# Design review: a nanobody against a universal stress protein

The target is a universal stress protein from Gammaproteobacteria, possibly a single domain of it. The site is a largely helical surface beside a strand, mixing glutamates with hydrophobic and aromatic residues.

Target sequence: MSESDDLPPLLLCLDLEAGSRELACEAARYAARCHMPVRVVHVLQSPLDRRDRAGRLERLQALCHKLLPEVPETHIHLEEGVPEECIVAVAEHYSTGPILLGRRRRQTVERIYVGSTTSAVISLAQRPVLVIPLPVDHP

Starting nanobody: DVQLQASGGGSVQAGGSLRLSCVASQNIFTLYLMGWYRQVPGSQRERVALIIGRLIKYAGSVEGRFTISRDNAKNSIYLQMNNLKPEDSAVYYCRAYKGRSYWGQGTQVTVSS

Structure prediction before any mutation:
């Protein structure tokens, strides 16, 4: 990756659940096509998640090493707090380009669905938000 | 750690004004997010006004009446609350964020009808 020619990075938001590998692959493909660097963010929401910070960091780094090998460790962010606030704060602080999020569906997709992290990020952010539909969650 | 001290709460008649202040123990220009939240007993804490980098966001219920501002030299943020309504009565909390959240002590705002 040439720093002199880089566009603002794509901000990839991973929750490390089912579909995260697919989302990382889409981010890699999009970033390569657009010649964008990538920054990655994962948010530790609960006290239990925060207690396992080292384990979560290892999982995040392993996924990035495999699927996003050009992303330096300084561009992999592990945050604690409310997901939409953390995501938008990282986006603003690093002046990123578009925010990339995944949306999972269970076995049935409601015609009207509101109140996800995705909706909250769209409400707070003043930059493009890319939402990738991911495979249906497994029970 | 970031320590936050909020002040400026009080009682006021509907239509009145109050100004809340929040002083941080370190330079606020290094923080990713600062803002004001409020909570009424029995309800979830609600976002009121946020500064996220250059971005300023307000809850719809306060937009046009409340103004958040920042003074980096004094390590402070402020919430100017005009045209106050009884439904604005709550405990107001200051928050800072960088990697994790830091909360100030609440300051009570009471608006009489």
């Amino acid at each position: 990756m040439s720093e002199s020619d880089d566009l603002p990075p794509l901000l990839l938001c991973l929750d490390l659940e089912a579909g995260s590998r697919e989302l990382a692959c889409e981010a890699a493909r999009y970033a390569a096509r657009c010649h964008m660097p990538v920054r990655v963010v994962h948010v530790l929401q609960s006290p239990l998640d925060r207690r396992d910070r080292a384990g979560r960091l290892e999982r995040l780094q392993a996924l990035c090493h495999k699927l996003l090998p050009e992303v330096p460790e300084t561009h992999i962010h592990l945050e604690e707090g409310v997901p939409e606030e953390c995501i938008v704060a990282v986006a603003e602080h690093y002046s990123t380009g578009p925010i990339l999020l995944g949306r999972r569906r269970r076995q049935t997709v409601e015609r009207i669905y509101v109140g996800s992290t995705t909706s909250a990020v769209i409400s707070l952010a003043q930059r493009p938000v890319l939402v990738i539909p991911l495979p249906v969650d497994h029970p | 750690d970031v320590q936050l001290q909020a002040s400026g709460g009080g009682s006021v008649q509907a239509g009145g004004s109050l100004r809340l202040s929040c002083v941080a123990s370190q330079n606020i220009f290094t923080l990713y997010l600062m803002g004001w939240y409020r909570q009424v007993p029995g309800s979830q804490r609600e976002r009121v006004a946020l500064i996220i980098g250059r971005l300023i966001k307000y809850a719809g219920s306060v937009e046009g009446r409340f103004t958040i501002s920042r003074d980096n030299a004094k390590n402070s943020i402020y919430l100017q609350m005009n045209n106050l309504k009884p439904e604005d009565s709550a405990v107001y909390y200051c928050r800072a964020y960088k990697g994790r959240s830091y909360w100030g002590q609440g300051t009570q705002v009471t608006v009489s009808s």

Every structure and binding outcome here comes from computation rather than experiment. Numbering runs sequentially along each chain, without an antibody scheme.

Initially, the binder's CDR1 lies against target Ala89 and His93, CDR2 reaches from target Val88 and Glu92 to Leu124 and Gln126, and CDR3 meets the strand at target Glu79 and Glu80. Binder Tyr37, Arg47 and Arg95 surround target Glu85.

## Trial 1

Engineered into the starting design, proline in place of Tyr97 and isoleucine in place of Arg100 are predicted to loosen binding greatly. Tyr97 hydrogen-bonds to target Glu79 and rests on Cys86 and Ala89, while Arg100 forms a salt bridge with target Glu80. Neither replacement can supply those polar contacts, and no reliable pose emerges.

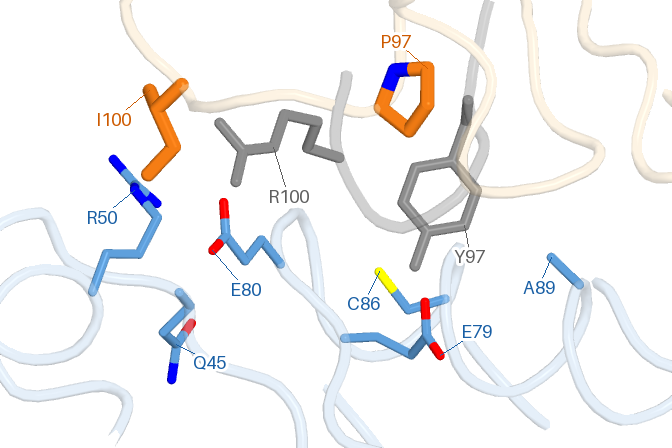
Proline in place of Tyr97 and isoleucine in place of Arg100 near target Glu79 and Glu80, with old side chains gray, new ones orange and target residues blue. Here and below, any dashes link polar atoms that lie close in one sampled model; the text follows the consensus of the predictions, so the two can differ.

## Trial 2

With threonine in place of Gly53 and arginine in place of Tyr97, predicted engagement is far worse than for the running best. Gly53 has no steady contact to lose. Arginine might complement target Glu79 but probably replaces the ring's packing poorly; the variant's placement is too uncertain to tell.

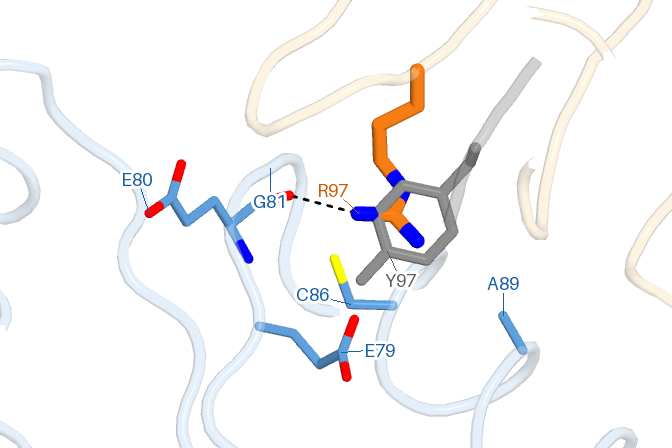
Arginine in place of Tyr97, near target Glu79, Cys86 and Ala89.

## Trial 3

Once the sequence has histidine in place of Tyr32 and aspartate in place of Leu50, expected affinity is much lower. Tyr32 lies against target Ala89 and His93, and Leu50 grazes target Leu124. A smaller ring or a negative charge facing an acidic site could explain why the variant finds no dependable pose.

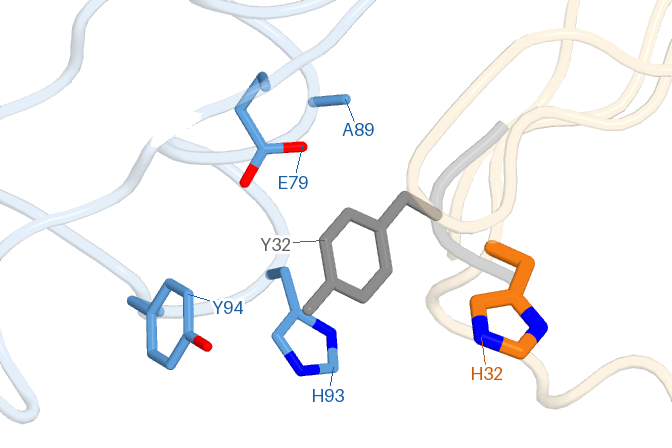
Histidine in place of Tyr32, overlaid on the earlier pose near target Ala89 and His93.

## Trial 4

Swapping in leucine in place of both Tyr32 and Ile52, with phenylalanine in place of Tyr97, leaves a far weaker predicted binder. Ile52 fits against target Val88, Ala89 and Glu92, and both tyrosines also touch that alanine. Reshaping this cluster may spoil the fit, though the new contacts are unresolved.

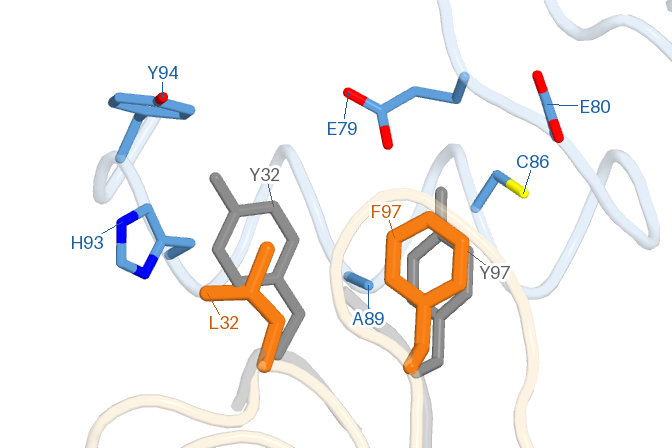
Phenylalanine in place of Tyr97 and leucine in place of Tyr32, overlaid on the earlier pose near target Glu79, Ala89 and His93.

## Trial 5

When methionine is introduced in place of Leu50, leucine in place of Gly53 and isoleucine in place of Arg95, modelled binding declines sharply. The variant cannot be placed reliably. Losing Arg95's salt bridge to target Glu85 is a plausible cause, although the CDR2 edits may contribute.

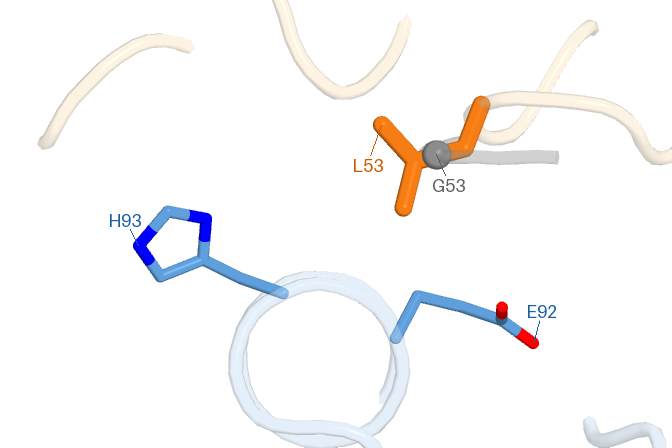
Leucine in place of Gly53, near target Glu92 and His93.

## Trial 6

The variant with tryptophan in place of Arg95 and leucine in place of Tyr97 is predicted to bind far less strongly than the running best. Target Glu85 and Glu79 each lose a polar partner, and no clear pose remains. Hydrophobic bulk is probably a poor substitute beside these carboxylates.

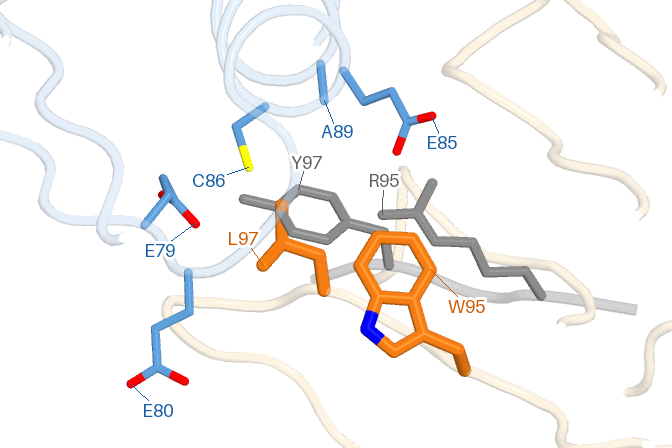
Tryptophan in place of Arg95 and leucine in place of Tyr97, near target Glu79 and Glu85.

## Trial 7

Built into the running best, leucine in place of Ile52 and glycine in place of Arg100 greatly loosen predicted binding. Leucine moves a side-chain branch that sits against the target helix, while glycine removes the salt bridge to target Glu80. The pose becomes uncertain, and either edit could be responsible.

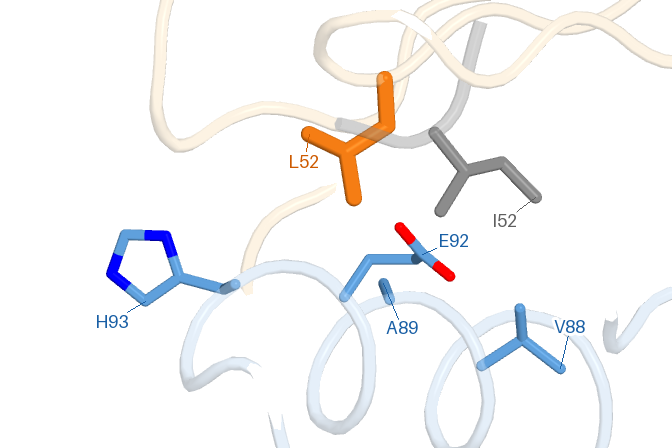
Leucine in place of Ile52, overlaid on the earlier pose near target Val88, Ala89 and Glu92.

## Trial 8

With threonine in place of Ile52, asparagine in place of Arg95 and proline in place of Gly99, computed engagement is far worse. Gly99 shares a backbone hydrogen bond with target Glu80, which rigid proline, lacking an amide hydrogen, could disrupt. The other edits sacrifice hydrophobic surface and a salt bridge, and no convincing pose results.

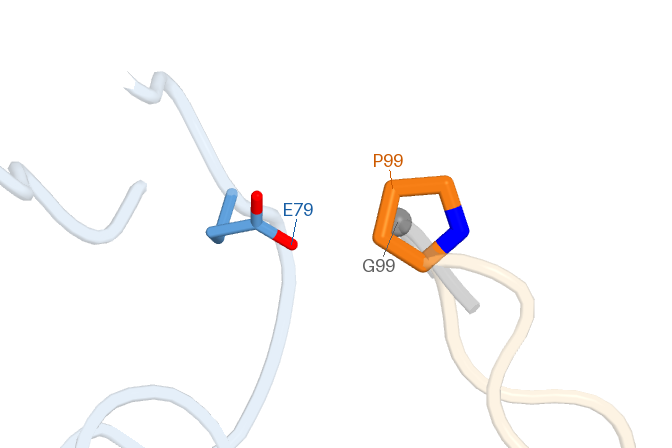
Proline in place of Gly99, overlaid on the earlier pose near target Glu79.

## Trial 9

Once phenylalanine stands in place of Tyr32 and leucine in place of Ile52, predicted affinity is much lower. Both original residues touch target Ala89. Their contacts do not readily explain why such conservative edits leave no trustworthy pose, though exact shape may matter.

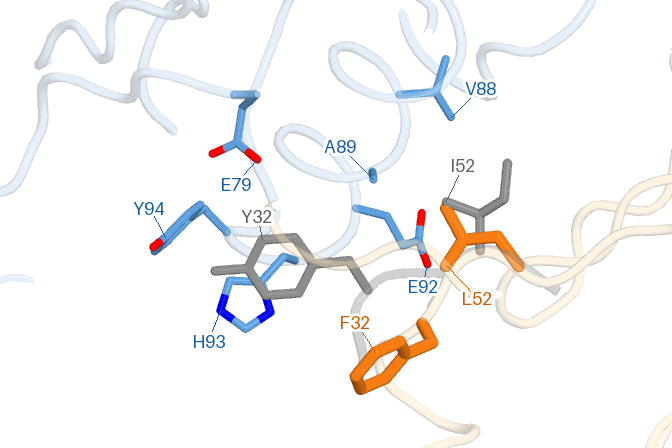
Phenylalanine in place of Tyr32 and leucine in place of Ile52, near target Val88, Ala89 and His93.

## Trial 10

Swapping in tryptophan in place of Tyr32, isoleucine in place of Leu55 and aspartate in place of Ser101 gives a stronger predicted binder. Trp32 keeps target Ala89 and His93, extends to Val90 and Tyr94, and hydrogen-bonds to His93. Ile55 retains contact with target Glu92 and Gln126, while Asp101 has no steady partner.

Elsewhere, binder Ile52 gains target Leu124, but binder Arg47 and Arg100 lose their salt bridges to target Glu84 and Glu80. The larger ring's coverage of the helix is the likeliest benefit, although no variant isolates it. All three edits carry forward.

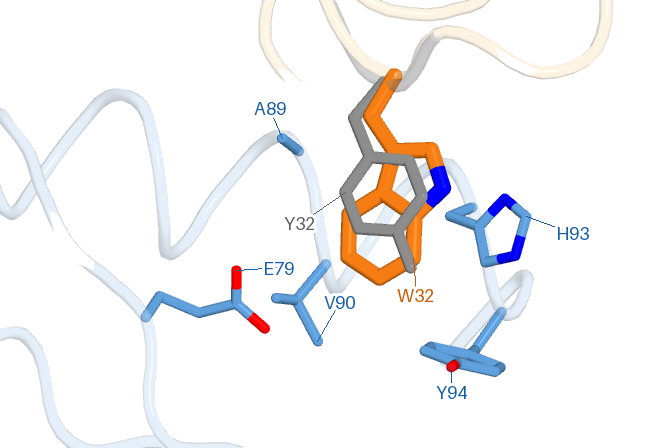
Tryptophan in place of Tyr32, near target Ala89, Val90, His93 and Tyr94.

## Trial 11

When the running best takes asparagine in place of Gly53, glutamate in place of Ile55 and leucine in place of Arg95, predicted binding declines steeply. Glu55 may repel target Glu92, which Ile55 touches, and Leu95 cannot form the salt bridge to target Glu85. There is no reliable pose to confirm either reading.

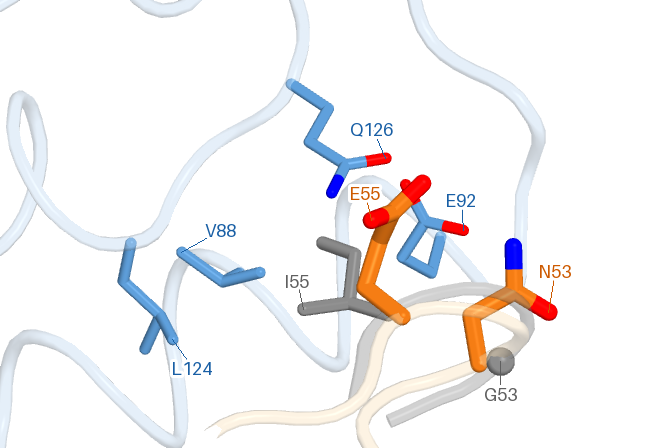
Glutamate in place of Ile55 and asparagine in place of Gly53, overlaid on the earlier pose near target Glu92 and Gln126.

## Trial 12

The variant with valine in place of Ile28 and phenylalanine in place of Leu31 is expected to bind about as strongly as the running best. Neither CDR1 position steadily contacts the target before or after, which fits the outcome. The edits are not kept.

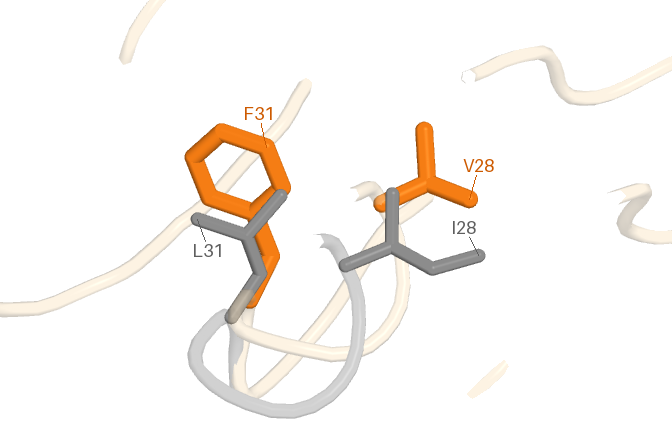
Valine in place of Ile28 and phenylalanine in place of Leu31, with no target residue close enough to draw.

## Trial 13

Engineered into the running best, leucine in place of Ile52 and arginine in place of Lys57 loosen modelled binding drastically. Both original residues touch target Leu124, and the variant has no settled pose despite keeping its charge. Leu52 has now fared badly with several different companions, suggesting that isoleucine's branching suits this helix.

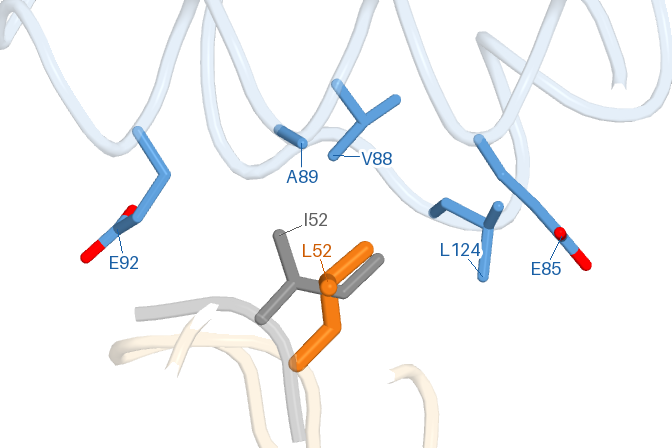
Leucine in place of Ile52, near target Val88, Ala89, Glu92 and Leu124.

## Trial 14

With leucine in place of Phe29 and glycine in place of Leu33, the target is predicted to be engaged better. Leu33 only brushes target Glu85, and neither new residue makes steady contact.

Binder Arg47 regains its salt bridge to target Glu84, binder Leu50 settles against target Leu124, and binder Ile52 trades that leucine for target Glu85. Binder Trp32 loses its hydrogen bond to target His93. Removing bulk at position 33 may let the binder seat better, but the edits are not tested separately. Both carry forward.

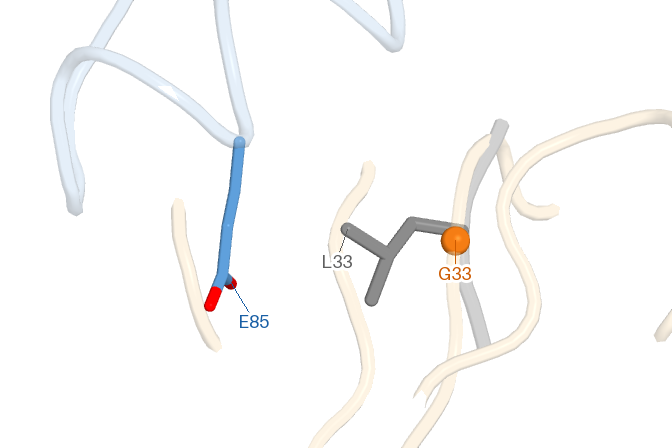
Glycine in place of Leu33, near target Glu85.

## Trial 15

Once the sequence has phenylalanine in place of Leu31 and valine in place of Met34, expected affinity is higher. Neither position steadily touches the target, so contacts do not explain the gain. Phe31 was part of the neutral trial 12, which hints at an indirect effect of Val34 or of the changed background. Both edits carry forward.

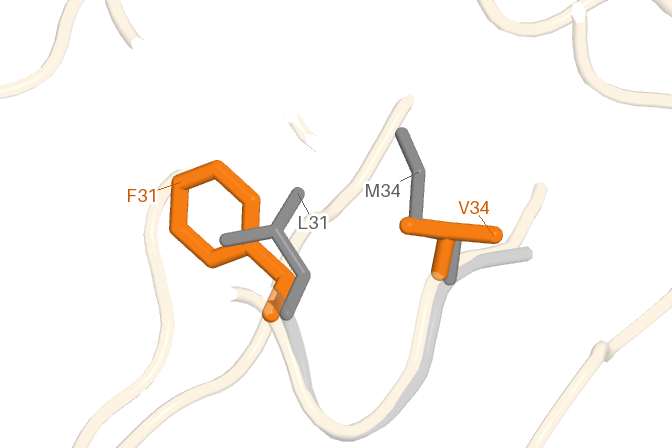
Phenylalanine in place of Leu31 and valine in place of Met34, with no target residue close enough to draw.

## Trial 16

Swapping in phenylalanine in place of both Ile55 and Tyr97 leaves a weaker predicted binder. Phe55 keeps target Glu92 and Gln126. Phe97, lacking the hydroxyl, loses the hydrogen bond to target Glu79 and the packing against Glu79 and Cys86, resting on Glu85 and Ala89.

Binder Trp32 and Gly99 pick up target Glu79, but binder Arg100 approaches the like charge of target Arg53. Binder Ile52 loses target Glu85, and binder Arg54 loses its backbone hydrogen bond to target Glu92. The hydroxyl may help position CDR3, though Phe55 could share the blame.

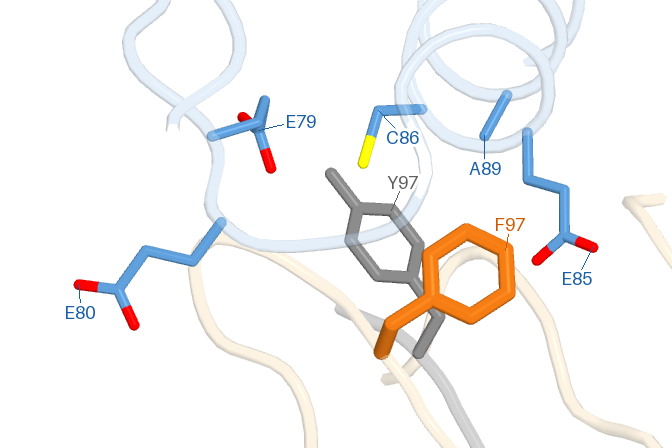
Phenylalanine in place of Tyr97, near target Glu79, Glu85, Cys86 and Ala89.

## Trial 17

When arginine is introduced in place of Ile55, isoleucine in place of Gly99 and valine in place of Asp101, computed binding declines severely. A branched residue at 99 could strain the backbone pairing with target Glu80, which Asp101 only skims. Arginine might suit target Glu92, but the variant yields no credible pose.

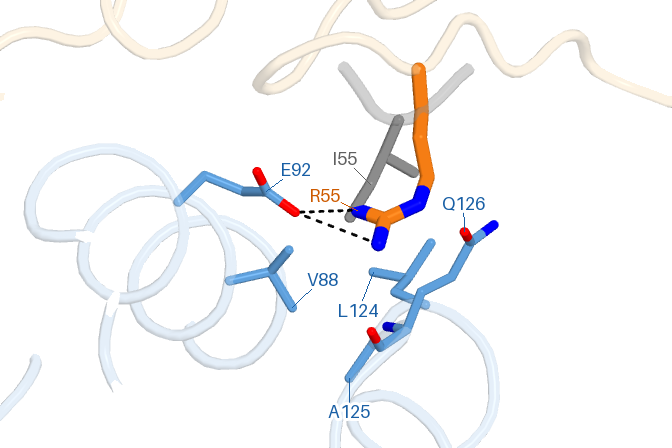
Arginine in place of Ile55, near target Glu92 and Gln126.

## Trial 18

The variant with tryptophan in place of both Ile52 and Ile55 is predicted to bind far less strongly. Trp52 reaches target Leu124 but gives up Glu85 and Ala89, while Trp55 adds a hydrogen bond to target Glu92. Binder Leu50 loses target Leu124, and binder Arg54 and Lys57 lose hydrogen bonds to target Glu92 and Ser123. The large rings probably displace their CDR2 neighbours.

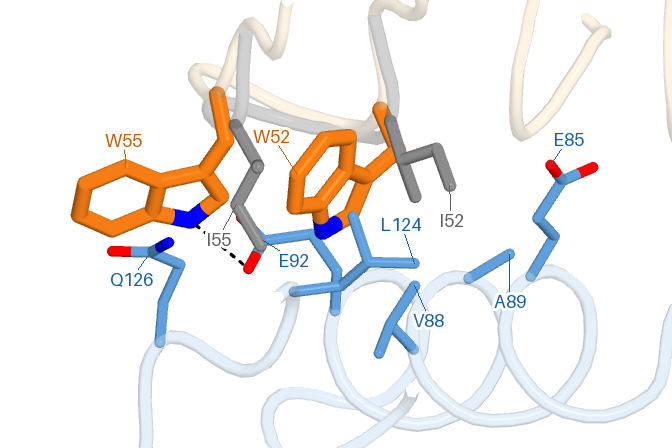
Tryptophan in place of Ile52 and Ile55, near target Val88, Glu92, Leu124 and Gln126.

## What the target wants

The best design overall comes from trial 15 and is predicted to bind far better than the start. It carries Leu29, Phe31, Trp32, Gly33, Val34, Ile55 and Asp101.

Final sequence: DVQLQASGGGSVQAGGSLRLSCVASQNILTFWGVGWYRQVPGSQRERVALIIGRIIKYAGSVEGRFTISRDNAKNSIYLQMNNLKPEDSAVYYCRAYKGRDYWGQGTQVTVSS

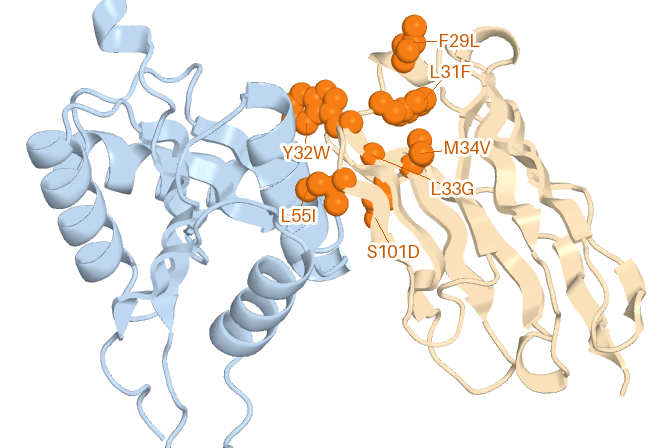
The final complex, with the target pale blue, the binder pale orange and side chains that differ from the start as orange spheres.

The predictions favor a broad aromatic at binder position 32, covering target Ala89, Val90, His93 and Tyr94. In CDR2 they favor aliphatic side chains, with isoleucine at 52 against the helix, leucine at 50 and isoleucine at 55, alongside Lys57 bonding to the backbone of target Ser123.

They also favor polar partners for the target's glutamates: binder Tyr37, Arg47 and Arg95 around Glu85, binder Tyr97 at Glu79, and the backbone of binder Gly99 at Glu80. CDR1 positions without direct contacts are worth varying too.

The predictions disfavor variants that remove binder Arg95, replace Tyr97 or Gly99, put leucine at 52, crowd CDR2 with tryptophans, or add acids at 50 or 55. Every trial combines edits, so each single-position preference remains an inference.